# A nanobody against a DUF6265 family protein

The binder covers a patch of strands and flanking loops on its target, a bacterial DUF6265 family protein. This surface mixes aromatic and aliphatic side chains with acidic ones. Everything said here about structures, contacts and binding is computed from predicted complexes, and none of it is measured.

Target sequence: MQGSWHGEAFGGQIQEVWTPPLGDSMMCAFKLVVNNKVQFYELCQIREENGTLVLRLKHFNGDLKSWETKDETVDFPLVKLEENKVYFDGFTIEKAADDKLNMYVVISEAGKKEEMTFNYTRTID

Starting nanobody sequence: QLQLVESGGGLVQAGGSMRLSCAASRNVGFIYGGWHRQAPGKQRELVAKILVVVTTYADSVKGRFTISRDNTKNTVYLQMNSLKVEDTAVYYCAATVSASSEDYWGQGTQVTVSS

This is the structural model for those sequences.
């Protein structure tokens, strides 16, 4: 899933970039743009911890003021690995093709869980 | 432990305005924020919500109420204009924060609209 990716969500455009693995970690940057204005960024990682993986992220406004405090993160522990899917708890990553990447994120709304899908296409340099 | 605290409720005359605030007890990011209300003898109903960046309103409040969010202040707001007696209810804040997928609910704030 290394590389640059783009798609559409929430009436806007999304971009995501993944680095190659180094130091038992891959990092990612994400942004959502609606009406030509950045709504927020995410800084994410997939990191090896205690013999397993965790997907971890923080959110930032367009001016990089953080949503989470300095010591808080949003964490998705690994549940299952498959050939083309990595299941984190509430966050699934699927490589549907060399140029197609899908993400499935569970969000709770007033006691009701809903899955949101983000469909990415690889961005060609 | 994270708590949501509503404020801004009270008594207001019909046609008036009121702004409700819902603040987290510590700095967090809200992915979902919503306002629900419950009138005496009625079921709790959704009034307004914001999911990521998308706002949704109950038909009964469209054009009169506005939901907004400031995640740097850990607060969700409900601006209520052109209030009607029918808007009288206890208003509850609900949220899902970025640090977890768990739902949080406030204790409620009374809004009373007098004719």
């Amino acid at each position: 899933m290394q590389g640059s990716w783009h798609g559409e969500a929430f009436g806007g455009q999304i971009q995501e970039v993944w680095t190659p693995p180094l130091g038992d970690s891959m990092m990612c940057a994400f942004k959502l743009v609606v009406n030509n204005k950045v709504q927020f960024y995410e800084l994410c990682q997939i990191r090896e911890e205690n013999g397993t993986l965790v997907l971890r992220l923080k959110h930032f406004n367009g001016d990089l003021k953080s949503w989470e405090t300095k010591d808080e993160t949003v964490d998705f522990p690994l549940v299952k690995l498959e050939e083309n899917k990595v299941y984190f708890d509430g966050f699934t990553i699927e490589k549907a093709a060399d140029d197609k990447l899908n993400m499935y994120v569970v969000i709770s709304e007033a006691g009701k869980k809903e899955e949101m899908t983000f469909n990415y296409t690889r961005t060609i340099d | 432990q994270l708590q949501l605290v509503e404020s801004g409720g009270g008594l207001v005359q019909a046609g008036g305005s009121m702004r409700l605030s819902c603040a987290a007890s510590r700095n967090v990011g809200f992915i979902y924020g919503g306002w629900h209300r419950q009138a005496p003898g009625k079921q709790r109903e959704l009034v307004a919500k914001i999911l990521v960046v998308v706002t949704t309103y109950a038909d009964s409040v469209k054009g009169r109420f506005t939901i907004s969010r400031d995640n740097t202040k850990n607060t969700v707001y409900l601006q209520m204009n052109s209030l009607k007696v029918e808007d009288t209810a206890v208003y509850y804040c609900a949220a899902t924060v970025s640090a977890s997928s768990e739902d949080y609910w406030g204790q409620g704030t009374q809004v009373t609209v007098s004719s």

Residues are numbered sequentially along each chain, without an antibody numbering scheme.

At the start, all three binding loops of the nanobody meet the target strand running from Val105 to Glu109. CDR1 rests on target Ile107 and Glu109, CDR2 forms a salt bridge with Glu109, and CDR3 hydrogen-bonds to Ser108. CDR2 also covers target Phe10 and Phe40. Each design below is built on the best one so far, called the incumbent, and compared with it.

## The binding loops around the target's strands

Problem: Design 1 makes the change Tyr32Asp in CDR1. How does it compare with the start?

Solution: It brings a large predicted loss. Binder Tyr32 lies against target Glu109 and Ala110, whereas the aspartate version cannot be placed reliably on the target. Removing the ring and putting a negative charge beside a glutamate are both plausible costs.

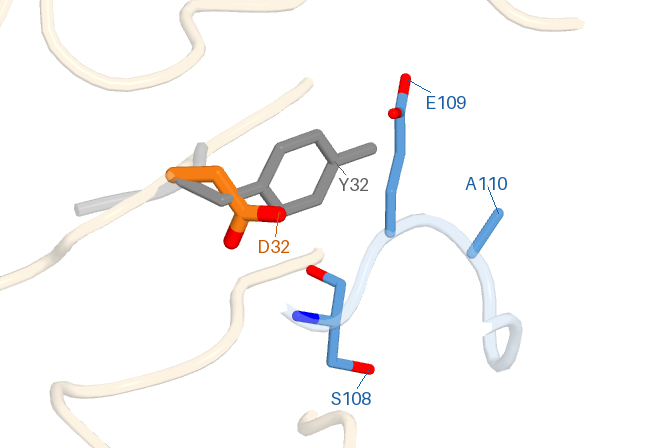
Binder change Tyr32Asp is shown with the old side chain in gray, the new one in orange, and target Ser108, Glu109 and Ala110 in blue. Throughout, dashed lines are the polar contacts of just the one model drawn; the text counts only contacts that most of the models share.

Problem: Design 2 pairs Phe30Tyr in CDR1 with Ser101His in CDR3. What follows?

Solution: Predicted binding is about the same, so neither change is kept. Either ring at binder position 30 only grazes target Trp67. Binder Ser101 skims target Val106, Ser108 and Lys113, while histidine settles against target Val74 and Phe76 with no evident net benefit.

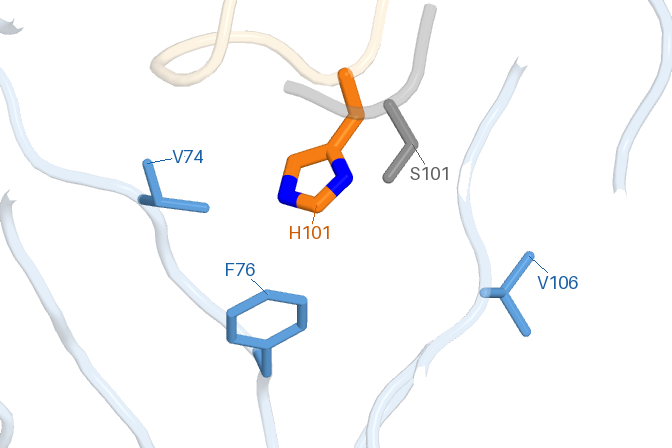
Ser101His is shown with target Val74, Phe76 and Val106.

Problem: How does design 3 fare, with Lys49Val and Val53His in CDR2 and Ser101Tyr in CDR3?

Solution: It comes out behind in the prediction. In the incumbent, binder Lys49 forms a salt bridge with target Glu109, and binder Val53 touches target Phe10, Leu32 and Gln39. The new complex is too uncertain to read. Losing the charge pair may matter, but the three changes cannot be separated.

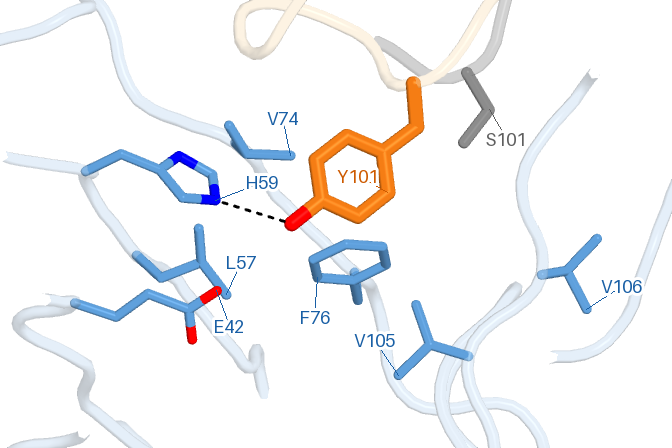
Ser101Tyr appears among target His59, Val74, Phe76 and Val106.

Problem: Design 4 alters CDR1 with Gly29Asp, Ile31Gln and Tyr32Phe. What is the effect?

Solution: Predicted binding is far weaker, and no dependable arrangement emerges. Beforehand, binder Gly29 brushes target Trp67, binder Ile31 sits against target His59 and Ile107, and binder Tyr32 covers target Glu109 and Ala110. A polar glutamine may suit the isoleucine's site poorly, though the added charge or missing hydroxyl could also contribute.

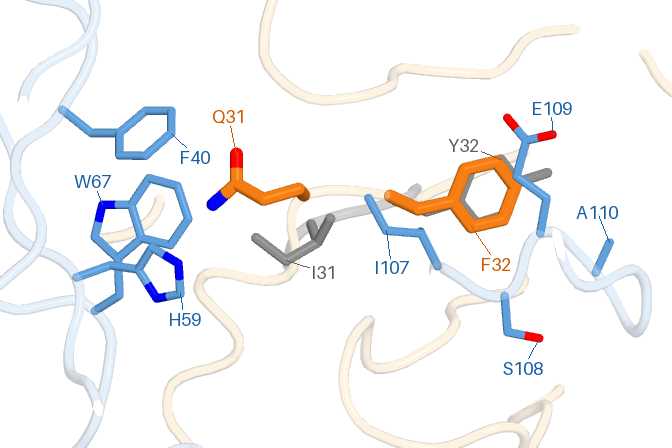
Ile31Gln and Tyr32Phe are laid onto the earlier design's pose, beside target His59, Trp67, Ile107 and Glu109.

Problem: Design 5 puts Gly29Leu and Tyr32Ala into the same loop. Where does it stand?

Solution: It is predicted to bind worse, leaving the start as the incumbent. Its position on the target is unresolved. Leucine might crowd target Trp67, and alanine offers target Glu109 and Ala110 much less surface than tyrosine does.

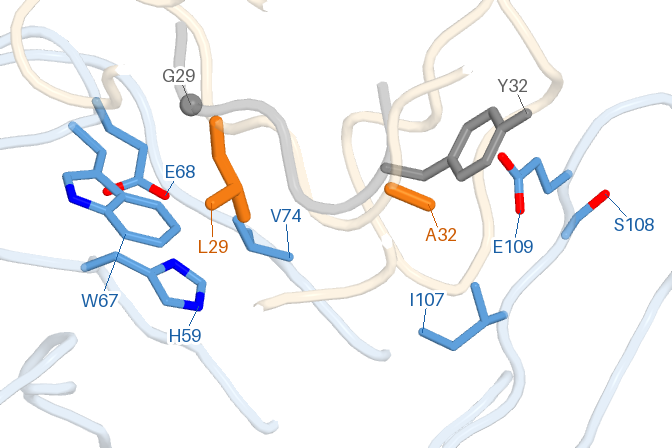
Gly29Leu and Tyr32Ala are drawn with target Trp67, Glu68, Ile107 and Glu109.

Problem: What does Leu51Lys in CDR2 do in design 6?

Solution: The prediction hardly moves, and leucine stays. Binder Leu51 leans on target Glu109, while lysine forms salt bridges with target Glu109 and Glu114. Those attractions may only just repay the cost of drawing charged groups away from water.

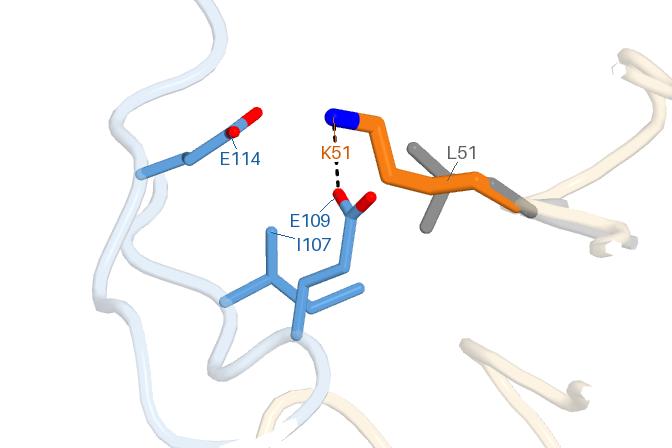
Leu51Lys is shown near target Ile107, Glu109 and Glu114.

## CDR3 and the strand around target Ser108

Problem: Design 7 carries Ser101Asn in CDR3. How does it compare?

Solution: This is a predicted gain, and design 7 becomes the incumbent. Where serine makes only glancing contact, binder Asn101 hydrogen-bonds to the backbone of target Val106 and Ser108 and nestles against Ile107 and Ser108. Its longer side chain ends in an amide that can both donate and accept hydrogen bonds, which probably suits the exposed strand backbone.

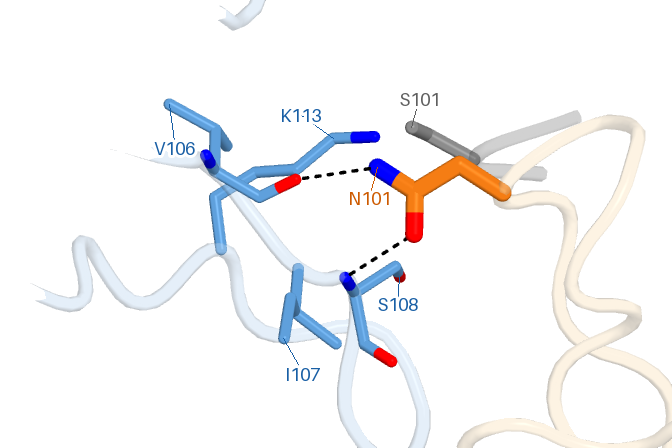
Ser101Asn appears with target Val106, Ile107, Ser108 and Lys113.

Problem: Design 8 combines Tyr32Leu in CDR1 with Ala94Lys and Thr96Ala in CDR3. What happens?

Solution: The combination is computed to be unfavorable and is dropped. Binder Leu32 still meets target Glu109 but loses Ala110, while binder position 94 stays marginal. Binder Ala96 lacks the hydroxyl with which threonine bonds to the backbone of target Ser108. The whole nanobody shifts, and other contacts disappear, including the hydrogen bond from binder Ser98 to target Glu68.

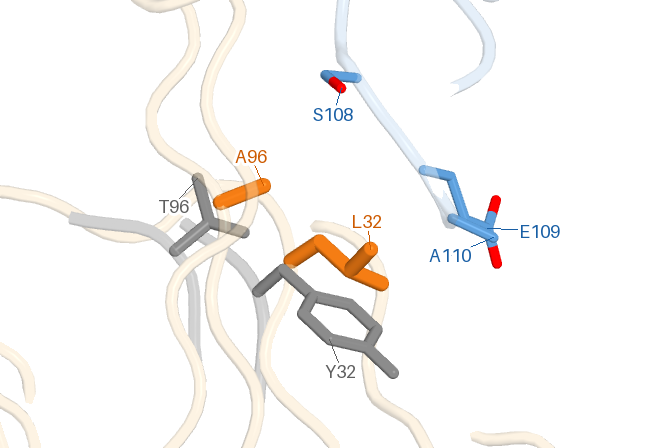
Tyr32Leu and Thr96Ala are shown beside target Ser108, Glu109 and Ala110.

Problem: What comes of the CDR3 changes Ser98Ala and Asp103Thr in design 9?

Solution: It finishes level in the prediction, so the incumbent stands. Binder position 98 trades its hydrogen bond to target Glu68 for contact with target Trp67. Binder Thr103 preserves the aspartate's contacts with target Ala110 and the Gly111 backbone and adds a hydrogen bond to target Ser108. These exchanges may roughly cancel.

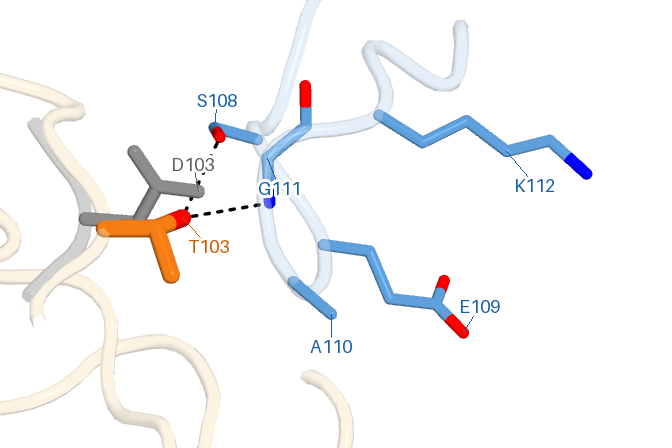
Asp103Thr is drawn with target Ser108, Ala110 and Gly111.

## The target's aromatic patch and the surroundings of Glu109

Problem: Design 10 introduces Val52Tyr in CDR2. How does it fare?

Solution: Predicted binding is stronger, and Tyr52 joins Asn101 in the incumbent. Tyrosine retains valine's contacts with target Phe10 and Phe40 and extends to target Ile107, suggesting that a ring fills this hydrophobic patch more fully. Nearby contacts adjust: binder Leu51 gains target Ile107, for example, while binder Tyr32 loses target Ala110.

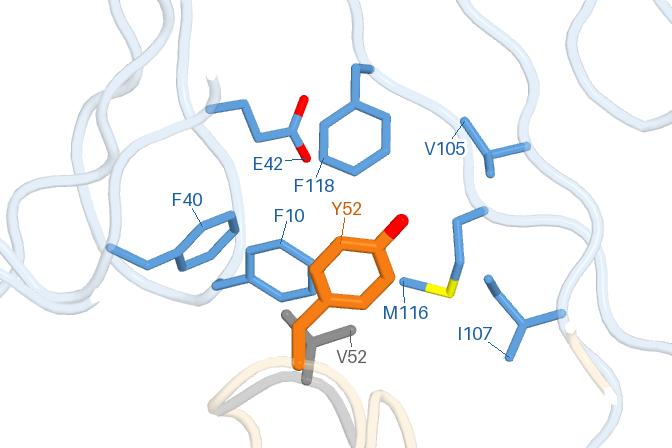
Val52Tyr is shown among target Phe10, Phe40, Ile107 and Phe118.

Problem: Design 11 makes the single change Tyr32Trp in CDR1. What is the outcome?

Solution: It falls far behind in the prediction and is set aside. Tryptophan adds a hydrogen bond to target Glu109 and contact with Ala110. Elsewhere, however, binder Ile31, Leu51 and Tyr52 lose touch with target Trp67, Glu109 and Ile107, respectively. In this sequence, the larger ring may unsettle its neighbors.

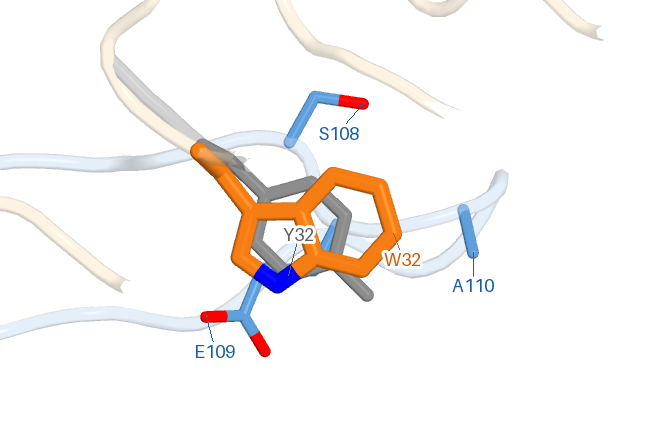
Tyr32Trp appears beside target Ser108, Glu109 and Ala110.

Problem: Where does design 12 stand, with Gly29Ala in CDR1 and Leu51Ile in CDR2?

Solution: It is predicted to bind better, and both changes carry forward. Binder Gly29 has a backbone hydrogen bond with target Trp67, whereas alanine rests against Trp67 and Glu68. Binder Ile51 touches target Ile107, Glu109 and Met116, just as leucine does. The binder's framework residue Asn71 gains a hydrogen bond to target Asn61, while binder Ile31 leaves target Trp67. A closer fit is plausible, but neither change can be credited alone.

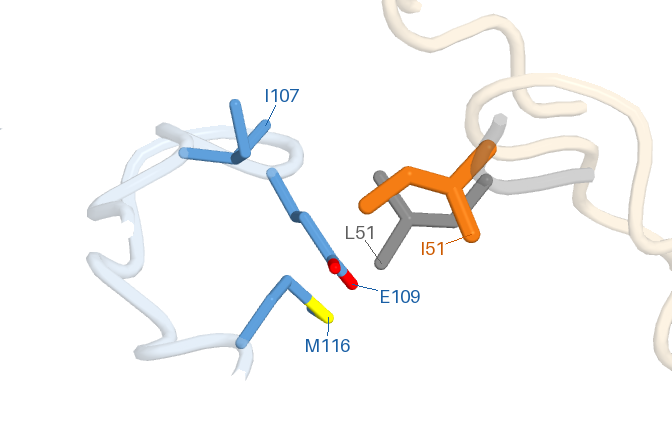
Leu51Ile is drawn with target Ile107, Glu109 and Met116.

Problem: Design 13 joins Tyr32Trp and Gly33Ala in CDR1 with Asp103Ser in CDR3. What results?

Solution: The set is computed to be favorable and gives the next incumbent. Binder Trp32 covers target Glu109 and Ala110 as tyrosine does, adding a hydrogen bond to Glu109. Binder Ser103 keeps the aspartate's bonds to target Ser108 and Gly111 and also bonds to the Ala110 backbone. Binder position 33 has no persistent target contact before or after, and binder Ile31 regains target His59.

Tyr32Trp alone gives a large predicted loss in design 11, so its effect seems to depend on its surroundings. The changes at binder positions 33 and 103, or those inherited at 29 and 51, may help accommodate the ring. The contacts do not reveal which.

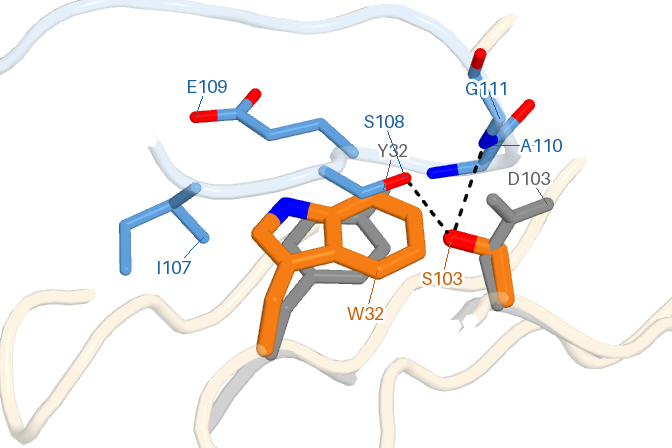
Asp103Ser and Tyr32Trp are shown along target Ile107 through Gly111.

## CDR1 and the loop around target Trp67

Problem: What does Asn27Thr in CDR1 do in design 14?

Solution: Predicted binding is essentially unchanged, and asparagine is retained. Threonine lies against target Thr69, which asparagine scarcely reaches. This apparently peripheral contact seems to count for little.

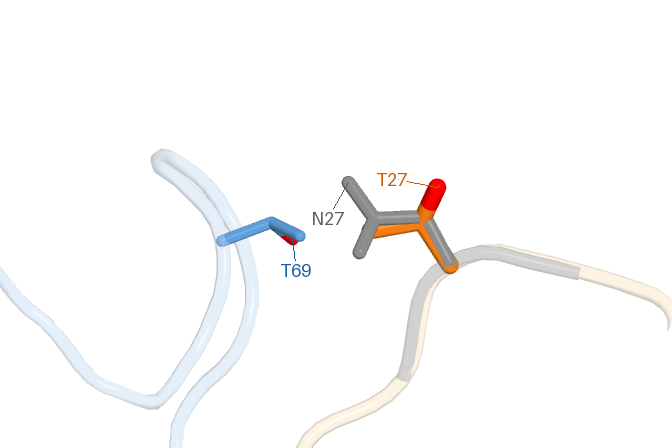
Asn27Thr appears next to target Thr69.

Problem: Design 15 makes the change Ala29Lys in CDR1. How does it compare?

Solution: The predicted loss is large, so alanine stays. Lysine keeps contact with target Trp67 but loses Glu68, and forms no salt bridge despite the opposite charges. Binder Ile31 and Tyr52 both part from target His59, and binder Trp32 loses its hydrogen bond to target Glu109. The site probably lacks room for a long side chain.

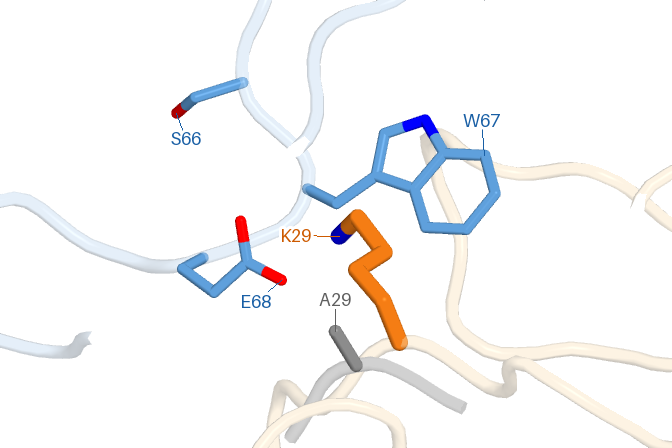
Ala29Lys is shown with target Ser66, Trp67 and Glu68.

## The contacts flanking target Ile107

Problem: Design 16 places Thr96Ser and Asn101Phe in CDR3. What follows?

Solution: It is predicted to bind far worse, and neither change is kept. Binder Ser96 only brushes the strand, without threonine's bond to the backbone of target Ser108. Binder Phe101 contacts target Val74, Phe76 and Ile107, but its ring cannot reproduce asparagine's bonds to the Val106 and Ser108 backbone. Losing this grip on the strand likely outweighs new contacts, such as a salt bridge from binder Arg26 to target Glu72.

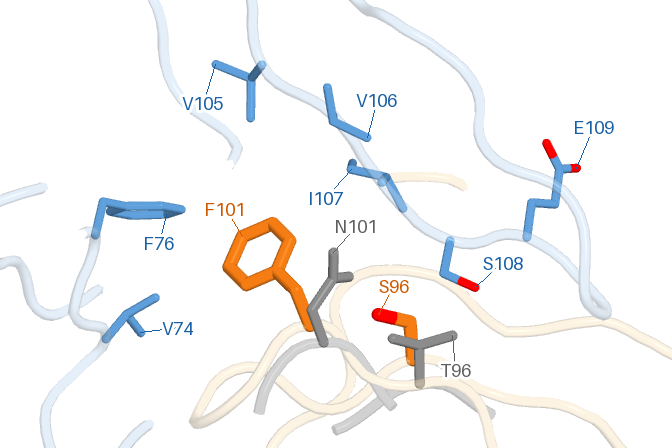
Asn101Phe and Thr96Ser are drawn with target Val74, Phe76, Val106, Ile107 and Ser108.

Problem: Design 17 restores two starting residues through Trp32Tyr in CDR1 and Tyr52Val in CDR2. What is the effect?

Solution: Predicted binding is weaker, and the incumbent holds. Binder Tyr32 lacks tryptophan's hydrogen bond to target Glu109, and binder Val52 reaches target Phe10 and Phe40 but not His59. Binder Ile31 also loses target His59, and binder Ser103 loses its bond to the backbone of target Ala110. This agrees with design 10 but does not establish a separate benefit from tryptophan.

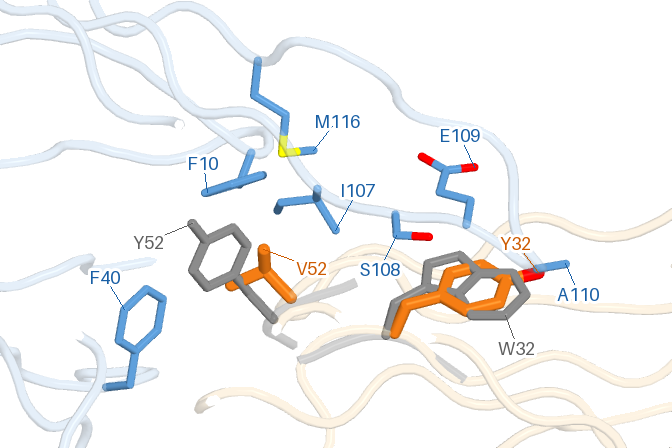
Tyr52Val and Trp32Tyr appear with target Phe10, Phe40, Glu109 and Ala110.

## The whole interface

Design 13 is the best overall and comes out far ahead of the start in the prediction, with a confidently modelled interface. It carries Gly29Ala, Tyr32Trp, Gly33Ala, Leu51Ile, Val52Tyr, Ser101Asn and Asp103Ser.

Final sequence: QLQLVESGGGLVQAGGSMRLSCAASRNVAFIWAGWHRQAPGKQRELVAKIIYVVTTYADSVKGRFTISRDNTKNTVYLQMNSLKVEDTAVYYCAATVSASNESYWGQGTQVTVSS

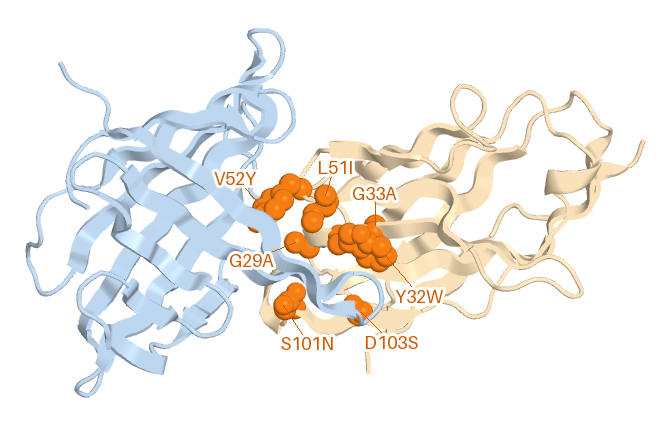
The final complex is shown with the target in pale blue, the binder in pale orange, and side chains that differ from the start as orange spheres.

The predictions favor a binder that hydrogen-bonds to the target backbone between Val106 and Gly111 through compact polar side chains: asparagine at binder position 101, threonine at 96, and serine or a similar residue at 103. They also favor tyrosine at binder position 52, over target Phe10 and Phe40. Asn101 and Tyr52 have the clearest support, since each gives a predicted gain as a single change.

Around these, the favored binder sets aliphatic side chains at positions 31 and 51 against target Ile107, keeps Lys49 paired with target Glu109, and has a small residue at 29 beside target Trp67. Binder position 32 appears to need a large aromatic side chain, either tyrosine or, with suitable accompanying changes, tryptophan.

The predictions argue most directly against aspartate at binder position 32 and lysine at 29. Combined changes also caution against removing Thr96 or trading the hydrogen bonds of Asn101 for hydrophobic bulk. Above all, they disfavor adding a local contact at the cost of those already spread across the interface.